This site on a DUF6883 domain-containing protein from an unclassified Methylobacterium posed a mixed chemical problem. It combined a strand edge, whose backbone invited hydrogen bonds, with nonpolar side chains lying among charged ones. A binder had to cover the nonpolar surface without stranding the polar groups.

Target sequence: MRIQGEKIVGYLLNPMHPKGGSKAKFLLRFGFTAGQPNILADALVDHYVSAPDVQMIFDAVGSRRIVCEGPIKGVDGREPWIRSVWLIEEDLYGRLLTVIPLPARRNASS

Starting 90-residue minibinder: SDVIEELLRLIERIEERIEYYERRGRRYRASYGYYEYPPSVEYLRLLNWARQALRWALRGDEESIRRAREKLREIRELADEMDEAFRRRQ

Backbone model:
């Protein structure tokens, strides 16, 4: 699994980003900070390996993407739901493409 | 072969890969450009998929078994590719 540091600091946790600012405001609300980008990276690992809804998507040129939908554990202990999209690279590592906030969910136990 | 038995064997195989790659560390290599986690993280994702498929198979209804078989094929194929790719990198 790979995450570019610039994707965290310059996009996912940058509330001034022209396209990603709302995603940043969402993640900052749950206690992630650009000063400690590793905390978001570790939380994305846990989301990646444990998401209850996972699909693999093929495109016409043979690229494979993994779409994970599930909770991410915030620094404040809340667990909002996100969709994460990962590209399966040639060496089989998944690389983060994007994170999308999802509406609050009633989890499977209900 | 029963889908449950195939999934249990696949889970065991994946668990062995997780153990193997964890001997080389679980921590990311952090530089200012990149967080890269070890191959065991990819196998942990597959383990989660395989356990979900096993839970579907254990429900026993036709649709759950069909979904479990479909997922088993996807997981096995990816595990085969990962085993080859990560061994060649080592």
């Amino acid at each position: 699994m790979r995450i570019q540091g610039e994707k965290i600091v310059g996009y996912l946790l940058n509330p001034m980003h022209p396209k990603g600012g709302s995603k940043a405001k969402f993640l900052l609300r749950f206690g992630f900070t650009a000063g400690q980008p590793n905390i978001l990276a570790d939380a994305l690992v846990d989301h990646y390996v444990s998401a209850p809804d996972v699909q693999m998507i093929f495109d016409a040129v043979g690229s494979r993407r993994i779409v994970c939908e599930g909770p991410i554990k915030g620094v404040d202990g809340r667990e909002p739901w996100i969709r994460s999209v990962w590209l399966i690279e040639e060496d089989l590592y998944g690389r983060l493409l994007t994170v999308i906030p999802l509406p609050a969910r009633r989890n499977a136990s209900s | 072969s029963d889908v449950i038995e195939e999934l249990l064997r696949l889970i065991e195989r994946i668990e062995e890969r997780i153990e193997y790659y964890e001997r080389r560390g679980r921590r990311y290599r952090a530089s200012y450009g990149y967080y890269e986690y070890p191959p065991s993280v990819e196998y942990l994702r597959l383990l989660n998929w395989a356990r979900q498929a096993l839970r579907w198979a254990l429900r026993g209804d036709e649709e759950s078994i069909r979904r479990a078989r479909e997922k088993l094929r996807e997981i096995r194929e990816l595990a085969d590719e990962m085993d080859e790719a990560f061994r060649r990198r080592q």

All structures were predicted, and every verdict on binding was computed from them rather than measured. Each step made several replacements at once in the template, the best design up to that point, so no outcome isolated a single replacement. Replacements always refer to the binder.

## Step 1

With Tyr32Leu, Val41Thr, Asn48Asp and Leu78Phe, the design was predicted to bind worse and was set aside. Val41, on the second helix, had lain against target Met1, Val45 and Tyr48; the more polar threonine kept only Val45. Asp48 lost the asparagine's hydrogen bonds to the backbone of target Val49 and Ala51, plausibly because a carboxylate cannot donate them. Phe78 reached more nonpolar surface, apparently without compensating.

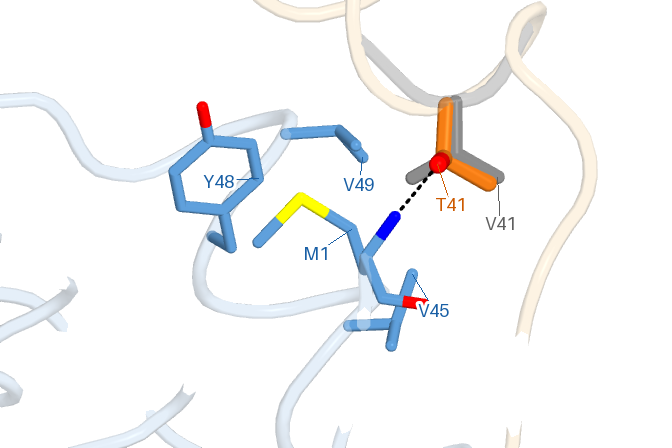
Val41Thr is shown with the old side chain in gray, the new in orange, and target Met1, Val45, Tyr48 and Val49 in blue. Dashes in these pictures mark polar contacts in a single prediction; only those that persist from model to model count as bonds in the text.

## Step 2

Tyr35Met, Pro39Leu, Leu78Asp and Phe86Trp reduced predicted binding, leaving the template unchanged. Tyr35, on the binder strand that paired with the target's edge, had covered target Gly5, Ile8, Pro37, Asn38 and Ala41. The slimmer methionine kept only Ile8 and Pro37, plus the backbone bond to Ile3. Asp78 traded contact with target Ile88 for a salt bridge to Arg64, and Trp86 lost target Leu92 and Tyr93.

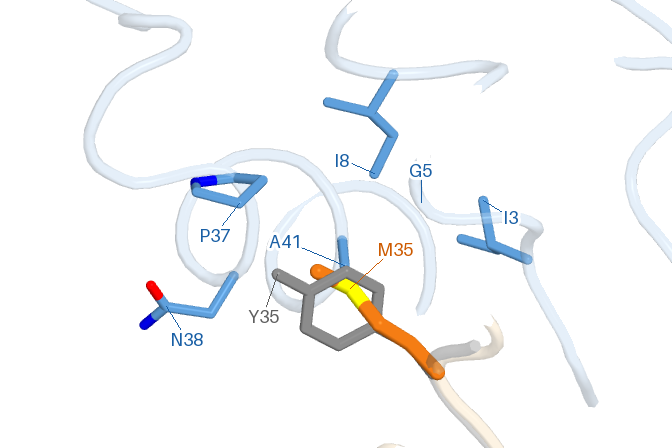
Tyr35Met is shown with target Ile3, Ile8, Pro37, Asn38 and Ala41.

## Step 3

Tyr21Trp, Tyr43Phe and Met82Gln improved the modelled interface, and all were carried forward. Gln82, on the third helix, retained methionine's contact with target Leu92 and added a hydrogen bond to its backbone. That was a plausible source of the gain, although positions 21 and 43, which made no lasting target contact, could have acted through the fold.

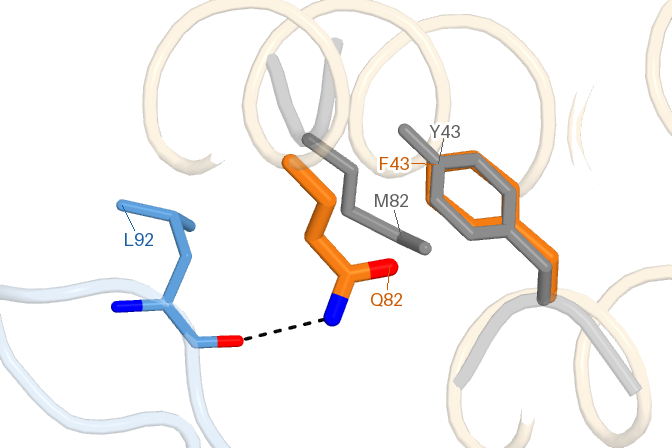
Met82Gln and Tyr43Phe are shown with target Leu92.

## Step 4

Glu36Gly, Gln52Ala and Phe86Ala gave a design expected to be a much weaker binder, and it was dropped. Glycine removed the salt bridge to target Arg2 and may have loosened the binder strand. Ala52 gave up a hydrogen bond to the backbone of target Val54, while Ala86 no longer reached target Leu92 or Tyr93.

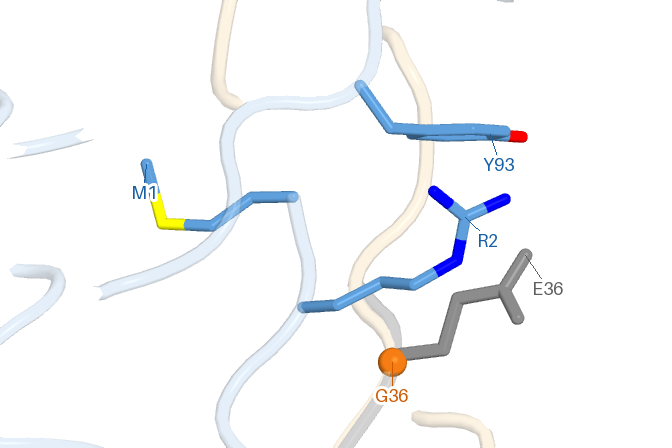
Glu36Gly is shown with target Met1, Arg2 and Tyr93.

## Step 5

After Gly33Asn, Glu42Phe and Lys71Arg, predicted binding was essentially unchanged, so the template stayed. Asn33 preserved the backbone bond to target Gly5. Phe42 only grazed the target, losing glutamate's hydrogen bonds to target Tyr48 and the backbone of Met1 and Gly94. Those bonds were perhaps dispensable, or offset by new ones from binder Tyr37 and Arg45.

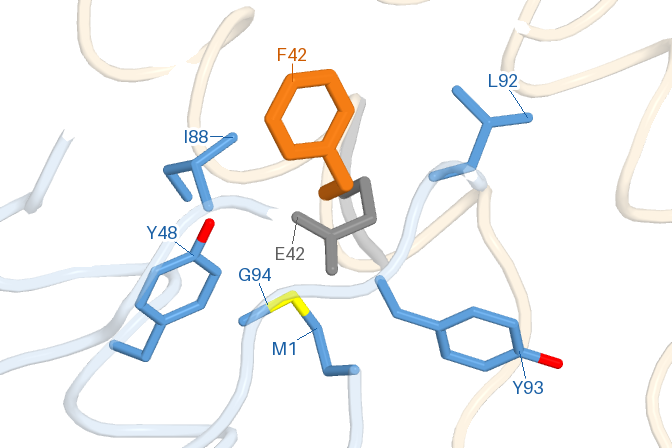
Glu42Phe is shown with target Met1, Tyr48, Ile88 and Gly94.

## Step 6

The modelled interface deteriorated with Tyr35Asn, Val41Ile and Glu74Trp, and none was kept. Asn35 hydrogen-bonded to target Asn38 but left the ring's nonpolar patch uncovered, probably a poor exchange. Ile41, though larger than valine, retained only target Met1. Trp74 met target Met56, as glutamate had.

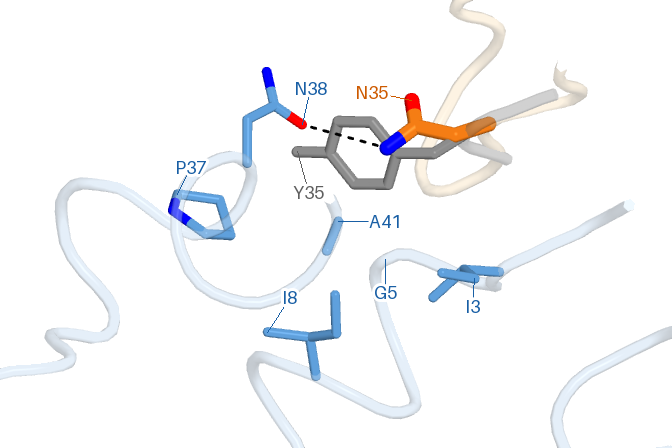
Tyr35Asn is shown with target Ile8, Pro37, Asn38 and Ala41.

## Step 7

A design carrying Tyr28Arg, Glu42Asp and Ile75Val was predicted to bind better and became the template. In a binder loop, Tyr28 had only skimmed target Asn38 and Asp42; arginine formed a salt bridge with that aspartate, a likely contributor. The binder's own Asp42, shorter than glutamate, kept the bond to the backbone of target Met1 but lost those to Tyr48 and Gly94. Val75 stayed clear of the target.

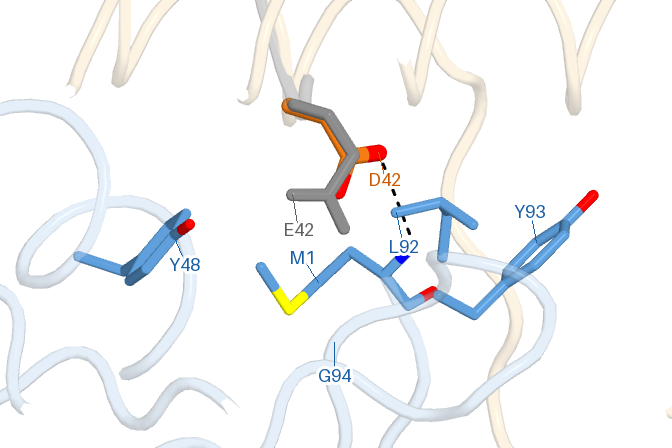
Glu42Asp is shown with target Met1, Tyr48 and Gly94.

## Step 8

Gly33Ile, Tyr35Lys, Glu74Ser and Leu78Ala sharply reduced predicted binding and were discarded. The complex could not be placed reliably, so the new contacts were unknown. In the template, Gly33 and Tyr35 had paired with the target strand, while Glu74 and Leu78 touched target Met56. Putting a charge over the nonpolar patch while shortening those helix side chains may have disturbed both regions.

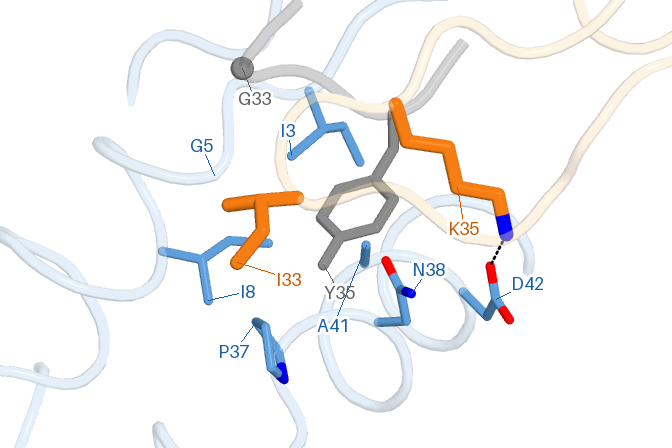
Tyr35Lys and Gly33Ile are shown with target Ile3, Gly5, Ile8 and Pro37.

## Step 9

Leu44His, Glu62Pro, Glu70Arg and Lys71Asp yielded what was expected to be a stronger binder, and all entered the template. His44 rested against target Val49 as leucine had, and the other new side chains made no steady contact. Binder Leu78 regained target Ile88, but the contacts did not clearly explain the improvement.

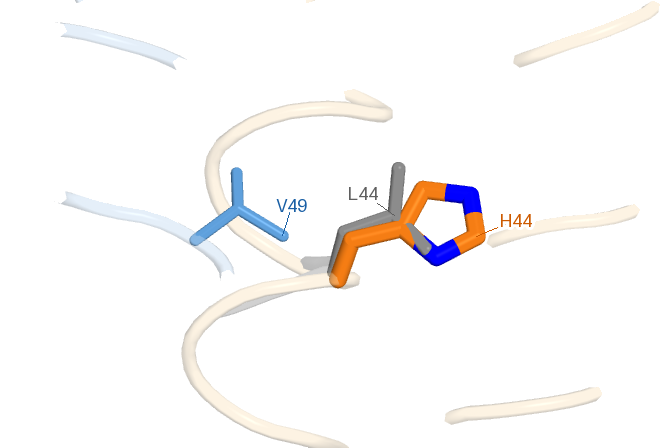
Leu44His is shown with target Val49.

## Step 10

With Glu36Ala, Tyr37Phe and Asp42Asn, the design was predicted to bind far worse and was not kept. Ala36 lost the hydrogen bond and close contact that glutamate now made with target Tyr93. Phe37 still covered target Met1, Ala41 and Val45 but, lacking a hydroxyl, no longer hydrogen-bonded to target Asp42 or the Ala41 backbone. Asn42 swapped the bond to target Met1 for one to Tyr48.

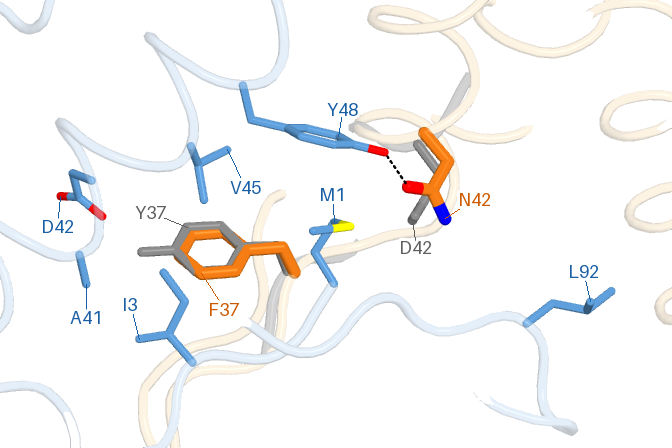
Tyr37Phe and Asp42Asn are shown with target Met1, Ala41, Asp42, Val45 and Tyr48.

## Step 11

Tyr37Trp, Asp42Met and Gln82Val left predicted binding about level, and the template stood. Trp37 also gave up the hydroxyl's bonds, but extended to target Ile3, while binder Glu36 recovered its salt bridge with target Arg2. Met42 touched the target only lightly, and Val82 contacted target Leu92 without a hydrogen bond. Neither the hydroxyl nor the Gln82 amide therefore appeared essential, pointing tentatively to Glu36Ala in the previous step.

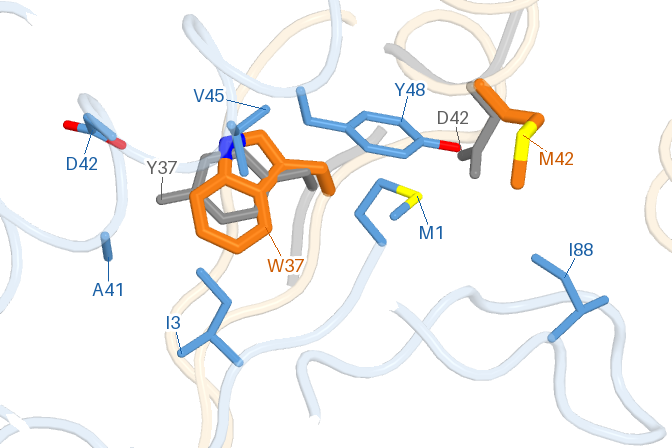
Tyr37Trp and Asp42Met are shown with target Met1, Ile3, Ala41, Val45 and Tyr48.

## Step 12

Arg28Phe, Tyr35Ala and Leu78Phe made the modelled interface deteriorate markedly and were rejected. Phe28 lost the salt bridge to target Asp42. Ala35 kept only its backbone bond to target Ile3, suggesting that strand pairing was insufficient without side-chain cover. Phe78 held target Met56 but exchanged Ile88 for Arg64.

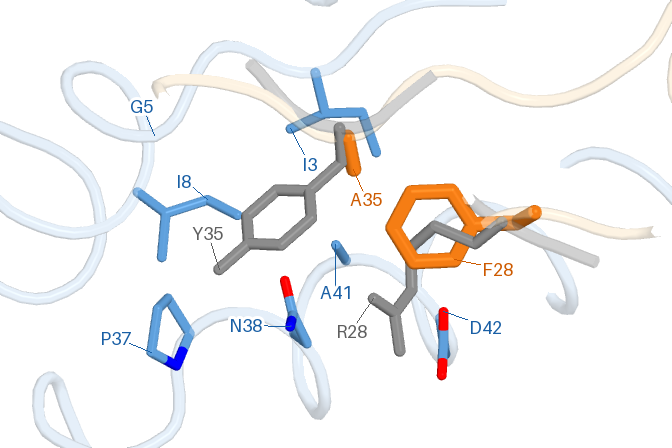
Tyr35Ala and Arg28Phe are shown with target Ile3, Ile8, Pro37, Asn38 and Asp42.

## Step 13

Predicted binding fell steeply with Tyr35His, Arg45Ile and Asn48His, so the template was retained. The smaller His35 ring missed target Ile8 and lost the bond to the Asn38 backbone. Ile45 gained target Ile66 and Cys68 but could not reproduce arginine's hydrogen bonds to the backbone of target Tyr48, Val49 and Ala51. His48 preserved the bond to target Val49, making it a less likely cause.

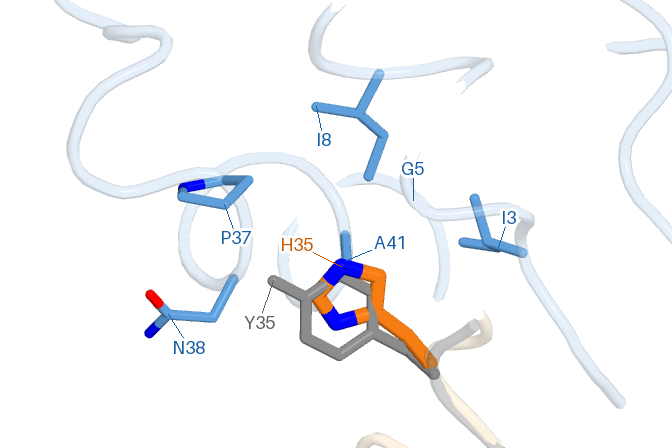
Tyr35His is shown with target Ile8, Pro37, Asn38 and Ala41.

## Step 14

Trp21Tyr, His44Glu, Trp49Ala and Glu74Arg produced a design expected to be a weaker binder, which was not carried forward. Trp49, on the second helix, had spanned target Val54, Gln55, Met56 and Ile66, a surface too broad for alanine. Glu44 still met target Val49. Arg74 gained target Phe58 and a bond to the Met56 backbone, perhaps softening the loss.

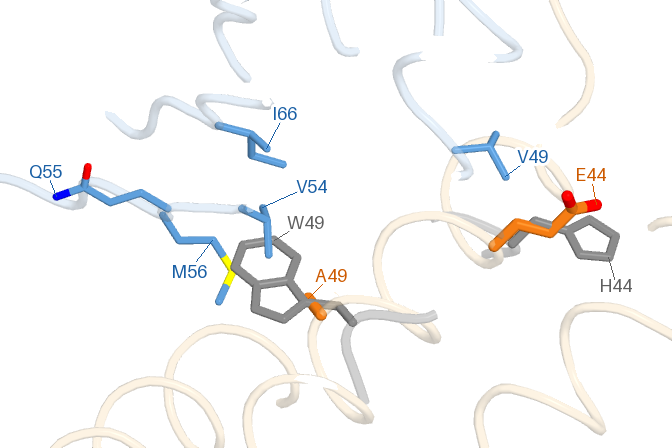
Trp49Ala and His44Glu are shown with target Val49, Val54, Gln55, Met56 and Ile66.

## Step 15

Trp49Ala, Gln52Glu, Gln82Ala and Phe86Arg greatly reduced predicted binding and were left behind. Beyond the missing indole, Glu52 lost glutamine's bond to the backbone of target Pro52, and Ala82 lost the bond to target Leu92. Arg86 bonded to the backbone of target Asp91 but abandoned Leu92 and Tyr93. These added losses may explain the larger drop than in the previous step.

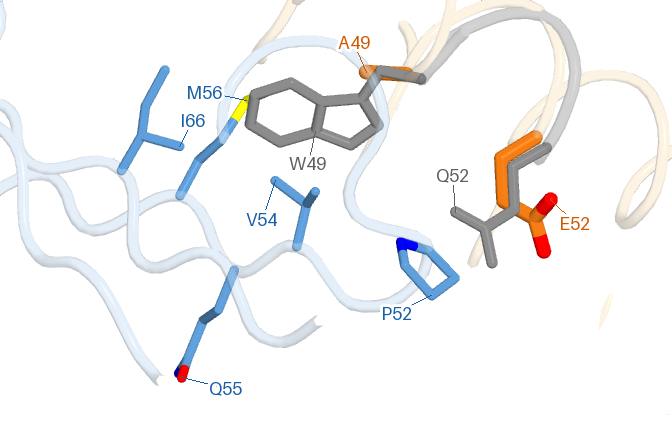
Trp49Ala and Gln52Glu are shown with target Pro52, Val54, Met56 and Ile66.

## Step 16

The design with Arg28Phe, Tyr34Lys and Phe86Trp was predicted to bind much worse, and the template held. Tyr34 had lain against target Arg2, where lysine introduced a probably repulsive positive charge. Phe28 again forfeited the salt bridge to target Asp42, and Trp86 kept target Tyr93 but not Leu92.

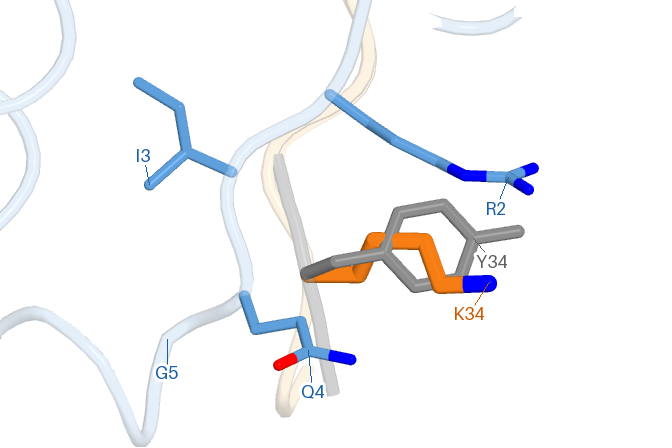
Tyr34Lys is shown with target Arg2, Ile3, Gln4 and Gly5.

## Step 17

Tyr34Asn, His44Met and Arg45Trp worsened the modelled interface and were not adopted. Asn34 lost contact with target Arg2, while Met44 maintained contact with target Val49. Like isoleucine, Trp45 reached target Ile66 and Cys68 at the expense of arginine's backbone hydrogen bonds, suggesting that nonpolar contact was a poor substitute there.

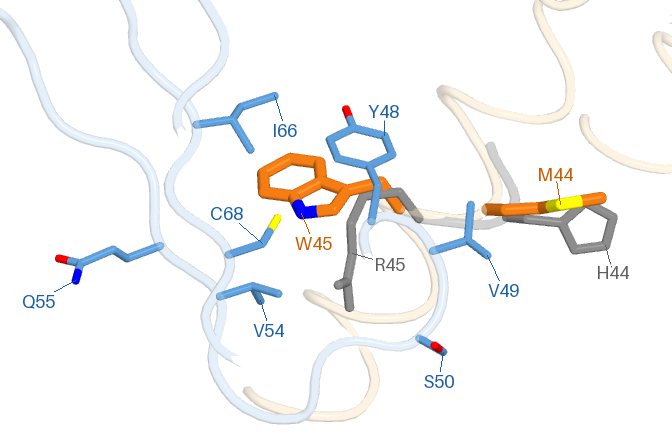
Arg45Trp and His44Met are shown with target Tyr48, Val49, Val54, Ile66 and Cys68.

## The resulting design

The best design was the template from step 9, combining the replacements of steps 3, 7 and 9. It was predicted to bind far better than the start, with a confidently modelled interface.

Final sequence: SDVIEELLRLIERIEERIEYWERRGRRRRASYGYYEYPPSVDFHRLLNWARQALRWALRGDPESIRRARRDLREVRELADEQDEAFRRRQ

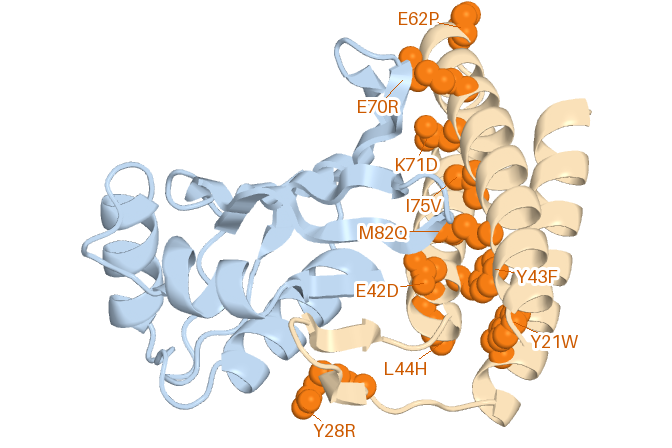
The whole final complex is shown with the target in pale blue, the binder in pale orange and side chains that differ from the start as orange spheres.

## What the target asked of a binder

The predictions favored backbone pairing between binder positions 33, 35 and 37 and target Gly5, Ile3 and Met1. Tyr35 had the most consistent support: every design replacing it fared worse, suggesting that target Ile8, Pro37, Asn38 and Ala41 needed its broad ring. Position 37 suited tyrosine or tryptophan. Nearby, the favored residues were Tyr34 against target Arg2, Glu36 within reach of Arg2 or Tyr93, and Arg28 opposite target Asp42.

On the helices, the predictions favored Val41 against target Val45, Arg45 donating hydrogen bonds to the backbone around target Tyr48 to Ala51, and Trp49 over target Val54, Met56 and Ile66. They also favored Leu78 by target Met56 and Ile88, and Phe86 on target Leu92 and Tyr93. Positions 42 and 82 appeared more tolerant.

The changes to avoid, all inferred from grouped replacements, were shrinking the aromatic anchors, truncating Glu36, placing lysine beside target Arg2, and trading Arg28 or Arg45 for nonpolar bulk.